# A nanobody against a Fic family toxin

A glutamine projects from a helix near the target's C-terminus, with two acidic residues one turn before it and an isoleucine one turn after. It marks the centre of the nanobody's site on this Fic family toxin, a toxin-antitoxin component from Eubacteriales. All structures and binding effects here are model predictions, and experiments might show otherwise.

Target sequence: MLDSALANPFQSFGDEELYPSIQAKAAQLCFGIVKNHPMVDGNKRLGTHVMLVFLALNGYELSYTQKELSGTILDLASGKIGAEDMLQWIISHQK

Starting nanobody: QVQLQESGGGLVQPGGSLRLSCAASGTTFSKNFMGWYRQAPGKERELVASINSRGSTNYAESVEGRFTISRDNVKNTLYLQMNSLKPEDTAMYYCRDLYTGSWGQGTQVTVSS

The two are predicted to dock like this:
Amino acid sequence: MLDSALANPFQSFGDEELYPSIQAKAAQLCFGIVKNHPMVDGNKRLGTHVMLVFLALNGYELSYTQKELSGTILDLASGKIGAEDMLQWIISHQK
Amino acid sequence: QVQLQESGGGLVQPGGSLRLSCAASGTTFSKNFMGWYRQAPGKERELVASINSRGSTNYAESVEGRFTISRDNVKNTLYLQMNSLKPEDTAMYYCRDLYTGSWGQGTQVTVSS
């Protein structure tokens, strides 16, 4: 199941060209990990960590409070928001 | 692959208004996550506004209440309505496809008396 979560970010984009931004990939990675195992303790933390490390390795830092991040991840896990909302959150919190 | 072309920049006095346009090509503009960035001399590019495929918007604190991002899916065009312009808004403005990371060429906005 983790393998399919990691594969989905590379196949989730438009019909013609599949060159997603680093931020789009990060959002899809977080979404895939969080949604594939929503009831497993720690998957929210794993998805968050993978996203932040991926962004950092590619030179992107975010500015946020832990409350903002936790709230957004809970909304993602519950299905209130999706991968695109996560992308918008990333872009809006990029330093 | 998305191709982006901005227009509508210019010289305007403080308190004035401008409307920027960004023509985007591609078969899925309505699904693209789009944004406006700006870069003042000597500074890094910063996000000004974004709009997702469902129309949900986000704005930088410095422009909230004065700028409005919108799009026309039929014309495949992104807009930025800029009201109550200040000298601090002087910058090169760029549109960006936030899914692919593609940038437009930029259009200059200068707010000066």

Numbering runs sequentially along each chain, without an antibody scheme. The central glutamine, target Gln88, hydrogen-bonds to the binder's CDR2 loop, while binder Phe33 in CDR1 rests against the same helix. CDR3 reaches a neighbouring target loop at Ser21. Each trial modifies the baseline, the best design so far.

## CDR2 and the base of CDR3

Trial 1. What does T27S/S50G do to the starting nanobody?

Prediction: Computed binding is much weaker, with no reliable pose. Binder Ser50 hydrogen-bonds to target Gln88 in the baseline, whereas Thr27 has no steady contact. Losing the Ser50 hydroxyl is a plausible cause, though the mutations are not separated.

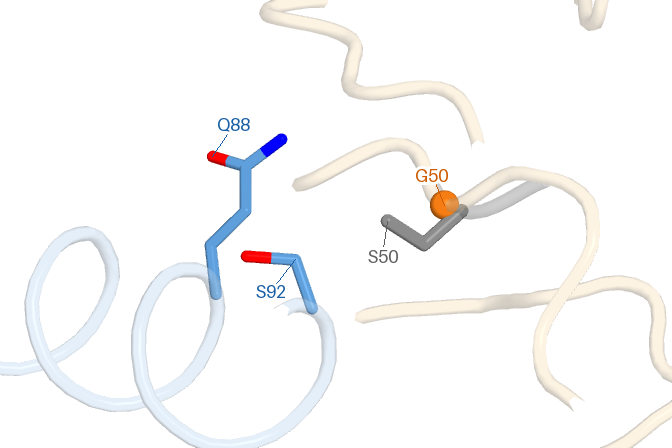
S50G beside target Gln88 and Ser92, with the old side chain gray, the new one orange and target residues blue. Throughout, dashed lines are the polar contacts of just the one model drawn; some don't hold up in repeat predictions, and the text doesn't count them.

Trial 2. How does R96P fare?

Prediction: It is computed to be highly unfavorable. Binder Arg96 only grazes target Gln23, yet the variant cannot be placed with confidence. Proline may distort the base of CDR3, or arginine may help support the loop.

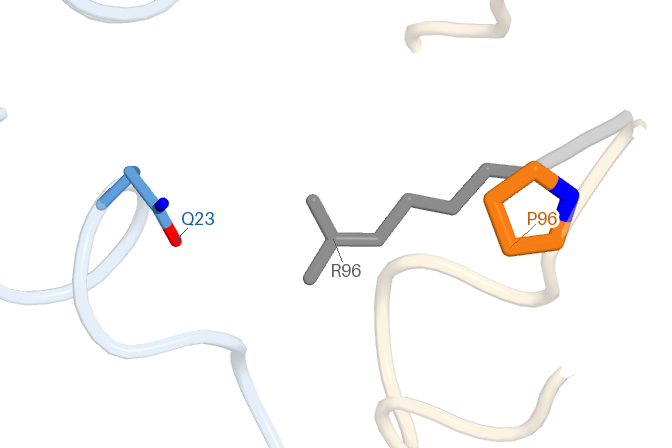
R96P laid onto the baseline pose, near target Gln23.

Trial 3. What follows from S50T/S53H?

Prediction: The pair is predicted to diminish binding. In the baseline, binder Ser50 hydrogen-bonds to target Gln88, and Ser53 holds target Glu84 through both backbone and side chain. The new pose is uncertain, but larger residues may crowd these short polar links.

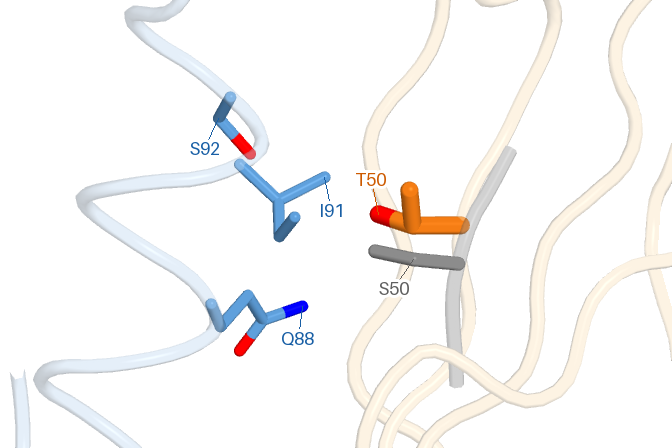
S50T with target Gln88, Ile91 and Ser92.

## CDR3 and the target loop

Trial 4. What is the effect of Y99G?

Prediction: The variant comes out far behind, without a dependable pose. Binder Tyr99 bonds through its backbone to target Ser21 and leans on Ala24. Glycine removes the ring and adds flexibility, which probably undermines both contacts.

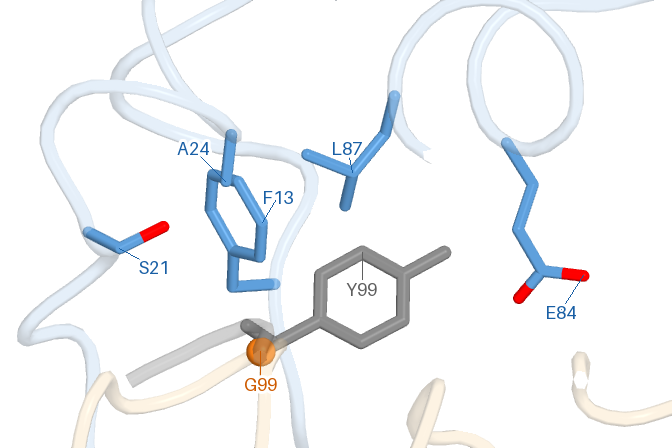
Y99G laid onto the baseline pose, with target Phe13, Ser21, Ala24, Glu84 and Leu87.

Trial 5. How does Y99H compare with the baseline?

Prediction: Modelled binding is about the same, and Tyr99 stays. The pose shifts, with binder His99 lying against target Tyr19 and Pro20 instead of bonding to Ser21. The binder loses some contact with target Glu84 but gains some with Ser92, so the changes may cancel.

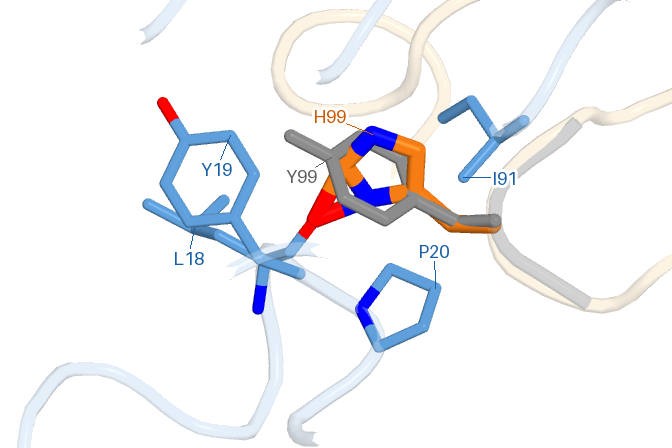
Y99H with the old binder laid onto the new pose, near target Leu18, Tyr19, Pro20 and Ile91.

Trial 6. What happens with I51F/Y99N?

Prediction: Expected binding drops sharply, and no clear pose emerges. Asparagine may be unable to replace the ring's packing on target Ala24. Binder Ile51 hardly meets target Gln88, but a bulky phenylalanine there could also disturb CDR2.

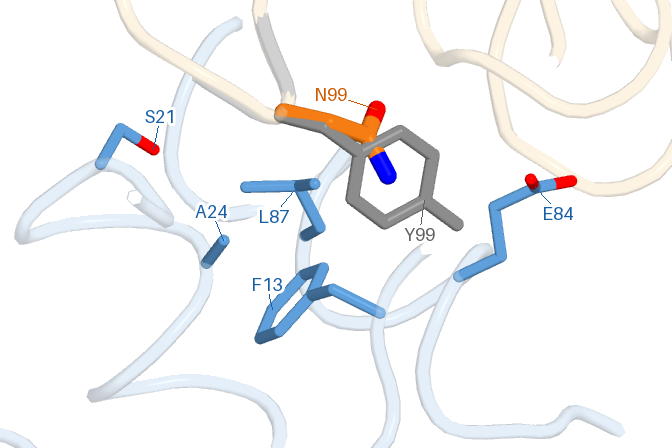
Y99N laid onto the baseline pose, with target Phe13, Ser21, Ala24, Glu84 and Leu87.

## Along the Gln88 helix

Trial 7. Where does S56R/N58I land?

Prediction: It comes out ahead and becomes the baseline. Binder position 58 trades a hydrogen bond to target Ser92 for packing against Gln88, while position 56 keeps its backbone bond to Gln88. Elsewhere, binder Leu47 gains contact with target Ser92, and binder Leu98 loses its bond to Ser21. Covering the glutamine may be worth more than a hydrogen bond that water can replace.

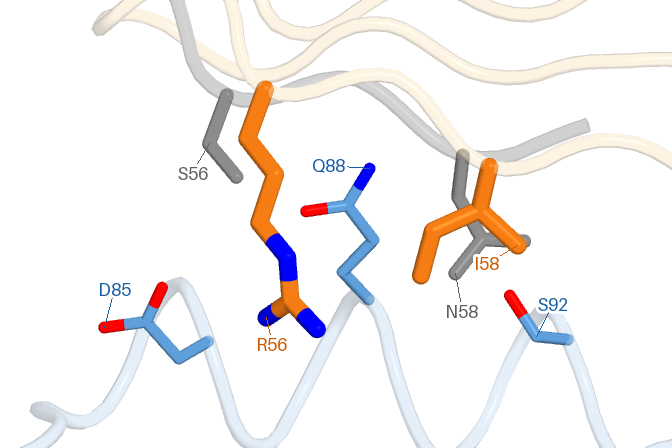
S56R/N58I near target Asp85, Gln88 and Ser92.

Trial 8. What does S50N/Y99F do?

Prediction: Computed binding is weaker. Binder Asn50 hydrogen-bonds to both target Gln88 and Ser92, but Phe99 keeps only the packing on target Pro20, losing Ala24 and the Ser21 bonds. Either mutation could be responsible.

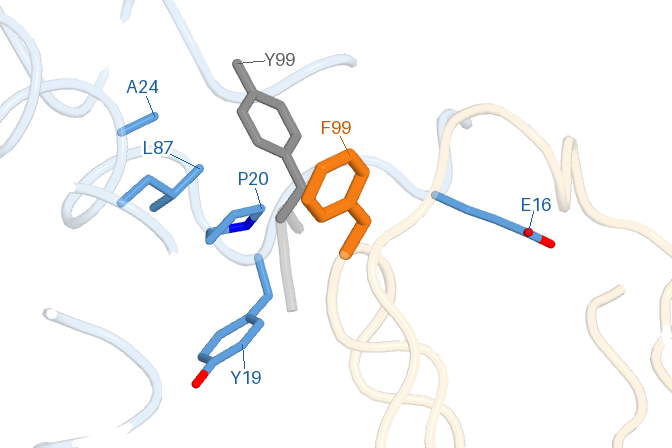
Y99F among target Glu16, Tyr19, Pro20, Ala24 and Leu87.

Trial 9. How does the interface respond to F33H/R96D?

Prediction: The pair falls far behind, leaving the pose unresolved. Binder Phe33 covers target Glu84, Leu87 and Gln88, a patch that may suit polar histidine less well. Binder Arg96 only brushes target Ile91, but reversing its charge near an acidic site could also cost.

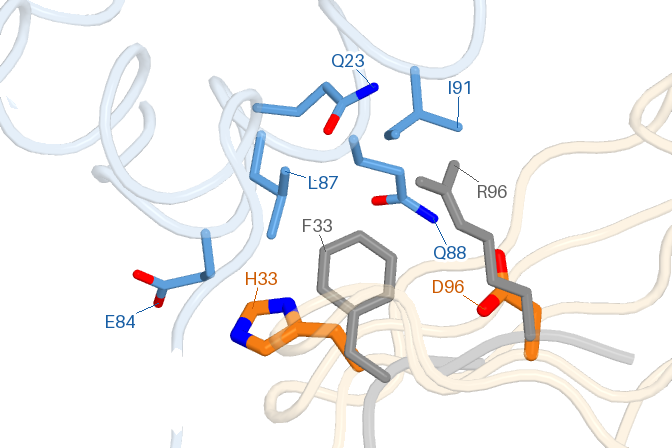
F33H/R96D with target Gln23, Glu84, Leu87, Gln88 and Ile91.

Trial 10. What comes of N52L/R54Y?

Prediction: It is predicted to diminish binding greatly, and yields no trustworthy pose. Leucine cannot reproduce binder Asn52's hydrogen bond to target Gln88, nor tyrosine the salt bridge from Arg54 to target Asp85. Both losses probably matter.

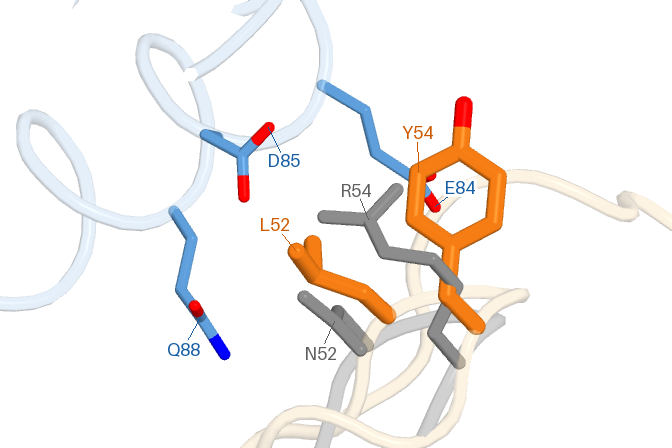
N52L/R54Y facing target Glu84, Asp85 and Gln88.

Trial 11. What about F33E/R54E?

Prediction: The pair is computed to be unfavorable. Binder Glu33 still packs against the helix and bonds to the backbone of target Gln88, but sits near the like-charged Glu84. Binder Glu54 gives up the salt bridge to target Asp85. Charge mismatch is the likely explanation.

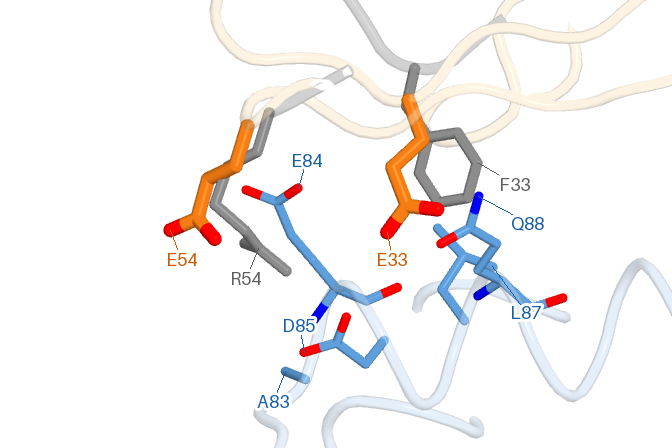
F33E/R54E beside target Ala83, Glu84, Asp85, Leu87 and Gln88.

Trial 12. How does I51S/R56L perform?

Prediction: It comes out behind. Binder position 51 still skims target Gln88, and position 56 keeps its backbone bond to it, so the contacts do not explain the decline.

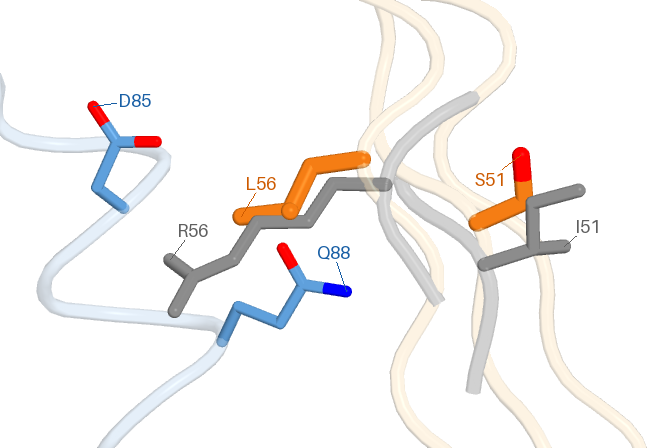
I51S/R56L near target Asp85 and Gln88.

Trial 13. What results from G26Y/N52E?

Prediction: Modelled binding is much weaker, with no settled pose. Binder Gly26 has no steady contact, while Asn52 bonds to and packs against target Gln88. Glutamate at 52 may be repelled by target Glu84 and Asp85, although replacing glycine could also strain CDR1.

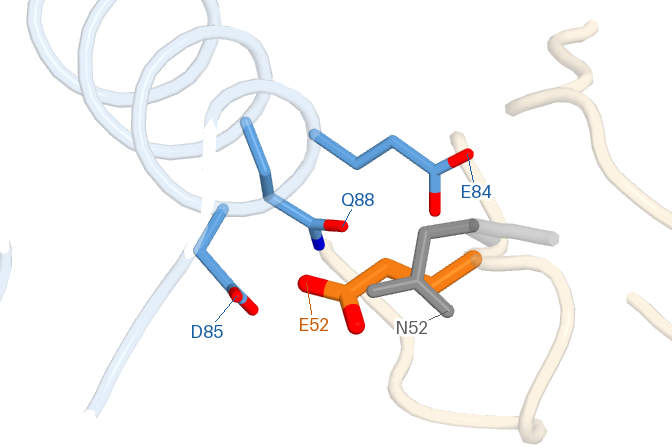
N52E with target Glu84, Asp85 and Gln88.

Trial 14. What is the effect of S50N/T100S?

Prediction: It is computed to be strongly unfavorable. Binder Asn50 again bonds to target Gln88 and Ser92, while position 100 loses faint contacts with target Tyr19 and Ser21. These changes do not account for so large a drop, and an extra hydrogen bond evidently guarantees nothing.

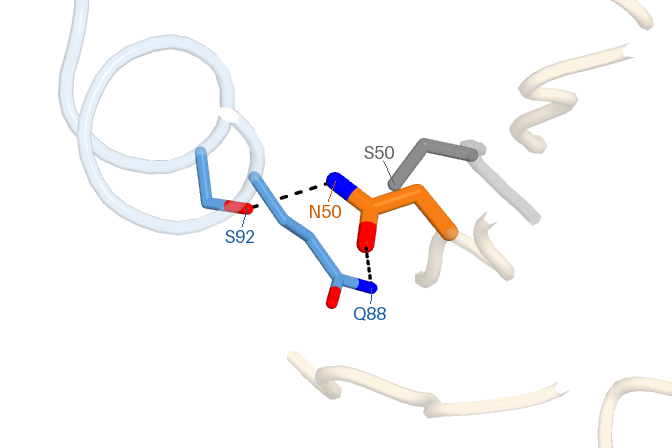
S50N beside target Gln88 and Ser92.

Trial 15. How does R56T fare?

Prediction: Expected binding is essentially unchanged, and Arg56 stays. This binder position bonds to target Gln88 through its backbone, which threonine supplies too.

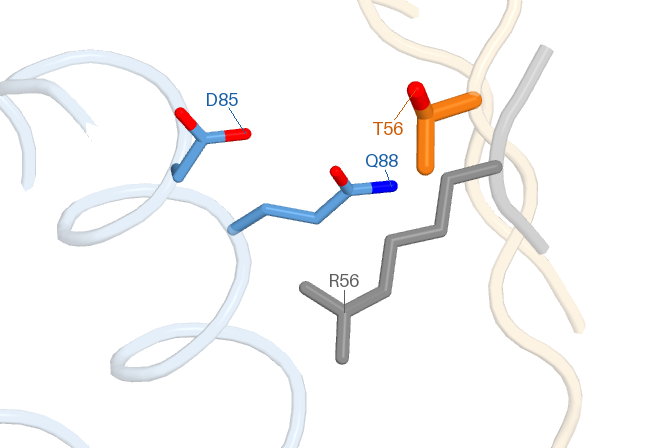
R56T near target Asp85 and Gln88.

## CDR1 and its neighbouring loops

Trial 16. What does F33L/T100I do?

Prediction: It is predicted to boost binding, and both mutations join the baseline. Binder Leu33 packs against target Leu87 and Gln88 but no longer Glu84, while Ile100 lightly touches target Pro20 and Ser21. Binder Leu98 regains its Ser21 bond, and Asn52 loses its packing on Gln88. Leucine may fit the helix better, or isoleucine may steady CDR3.

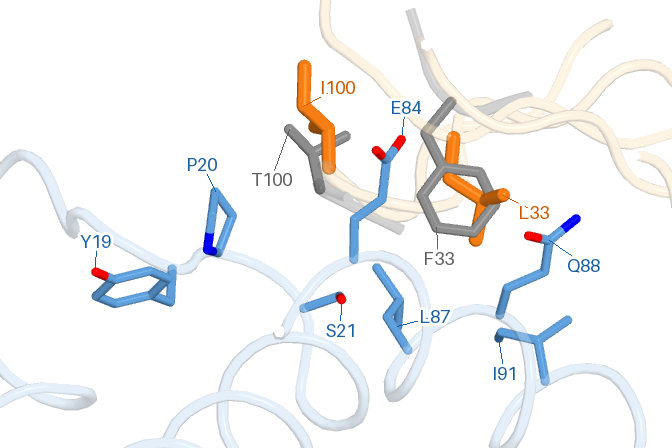
F33L/T100I with target Tyr19, Pro20, Ser21, Glu84, Leu87, Gln88 and Ile91.

Trial 17. What follows from N32H?

Prediction: Computed binding is stronger, and His32 is carried forward. Old and new binder side chains alike only graze target Glu84, so the contacts leave the gain unexplained.

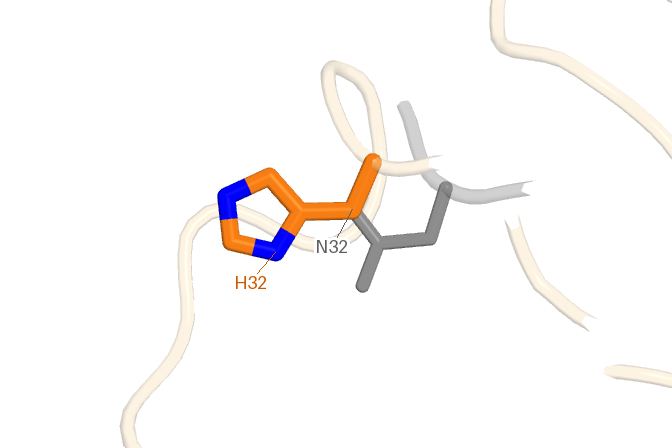
N32H, with no target residue close enough to draw.

Trial 18. Where does S50Y/S102H land?

Prediction: It comes out far behind and cannot be placed reliably. Binder Ser102 has no steady contact, so suspicion falls on Tyr50, which may be too large for the space where serine bonds to target Gln88.

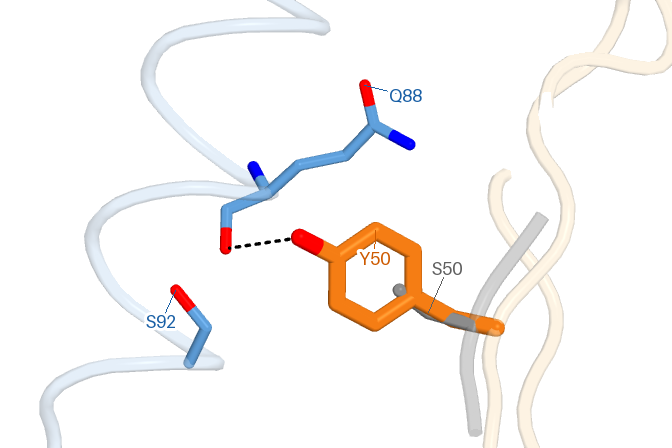
S50Y beside target Gln88 and Ser92.

Trial 19. What happens with R56S?

Prediction: Modelled binding holds about level, and the baseline keeps Arg56. The backbone bond to target Gln88 persists. Since restoring serine changes so little, N58I probably supplies the gain in trial 7.

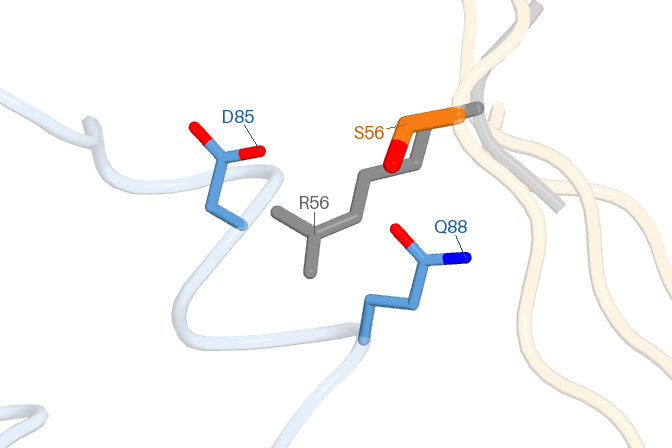
R56S near target Asp85 and Gln88.

## The whole interface

The best design carries N32H/F33L/S56R/N58I/T100I. Its predicted binding is much stronger than the starting nanobody's, and its interface is modelled with confidence.

Final sequence: QVQLQESGGGLVQPGGSLRLSCAASGTTFSKHLMGWYRQAPGKERELVASINSRGRTIYAESVEGRFTISRDNVKNTLYLQMNSLKPEDTAMYYCRDLYIGSWGQGTQVTVSS

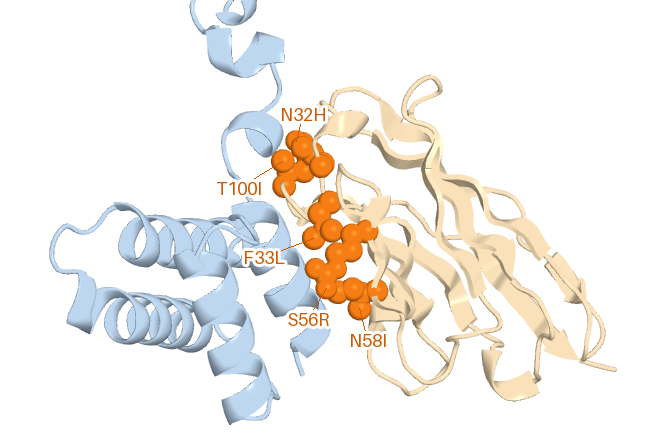
The final complex, with the target pale blue, the binder pale orange and side chains that differ from the start as orange spheres.

The predictions favor a binder that surrounds target Gln88 with compact polar groups and aliphatic packing. Binder Ser50 and Asn52 provide the hydrogen bonds, while Leu33 and Ile58 pack alongside. The target's acidic Glu84 and Asp85 are met by a hydroxyl at binder position 53 and a positive charge at 54, and target Ile91 by binder Leu47 and Leu98.

At target Ser21, the predictions favor backbone bonds from binder Leu98 and Tyr99, though histidine at 99 does about as well in a shifted pose. Binder position 56 works through its backbone and accepts arginine, threonine or serine. Histidine is preferred at 32, for no evident reason in the contacts.

The predictions argue against glycine at binder position 99 and proline at 96. They also disfavor replacing Ser50, stripping the polar contacts from 52 and 54, or placing acids at 33, 52 or 54, although these warnings rest on paired mutations.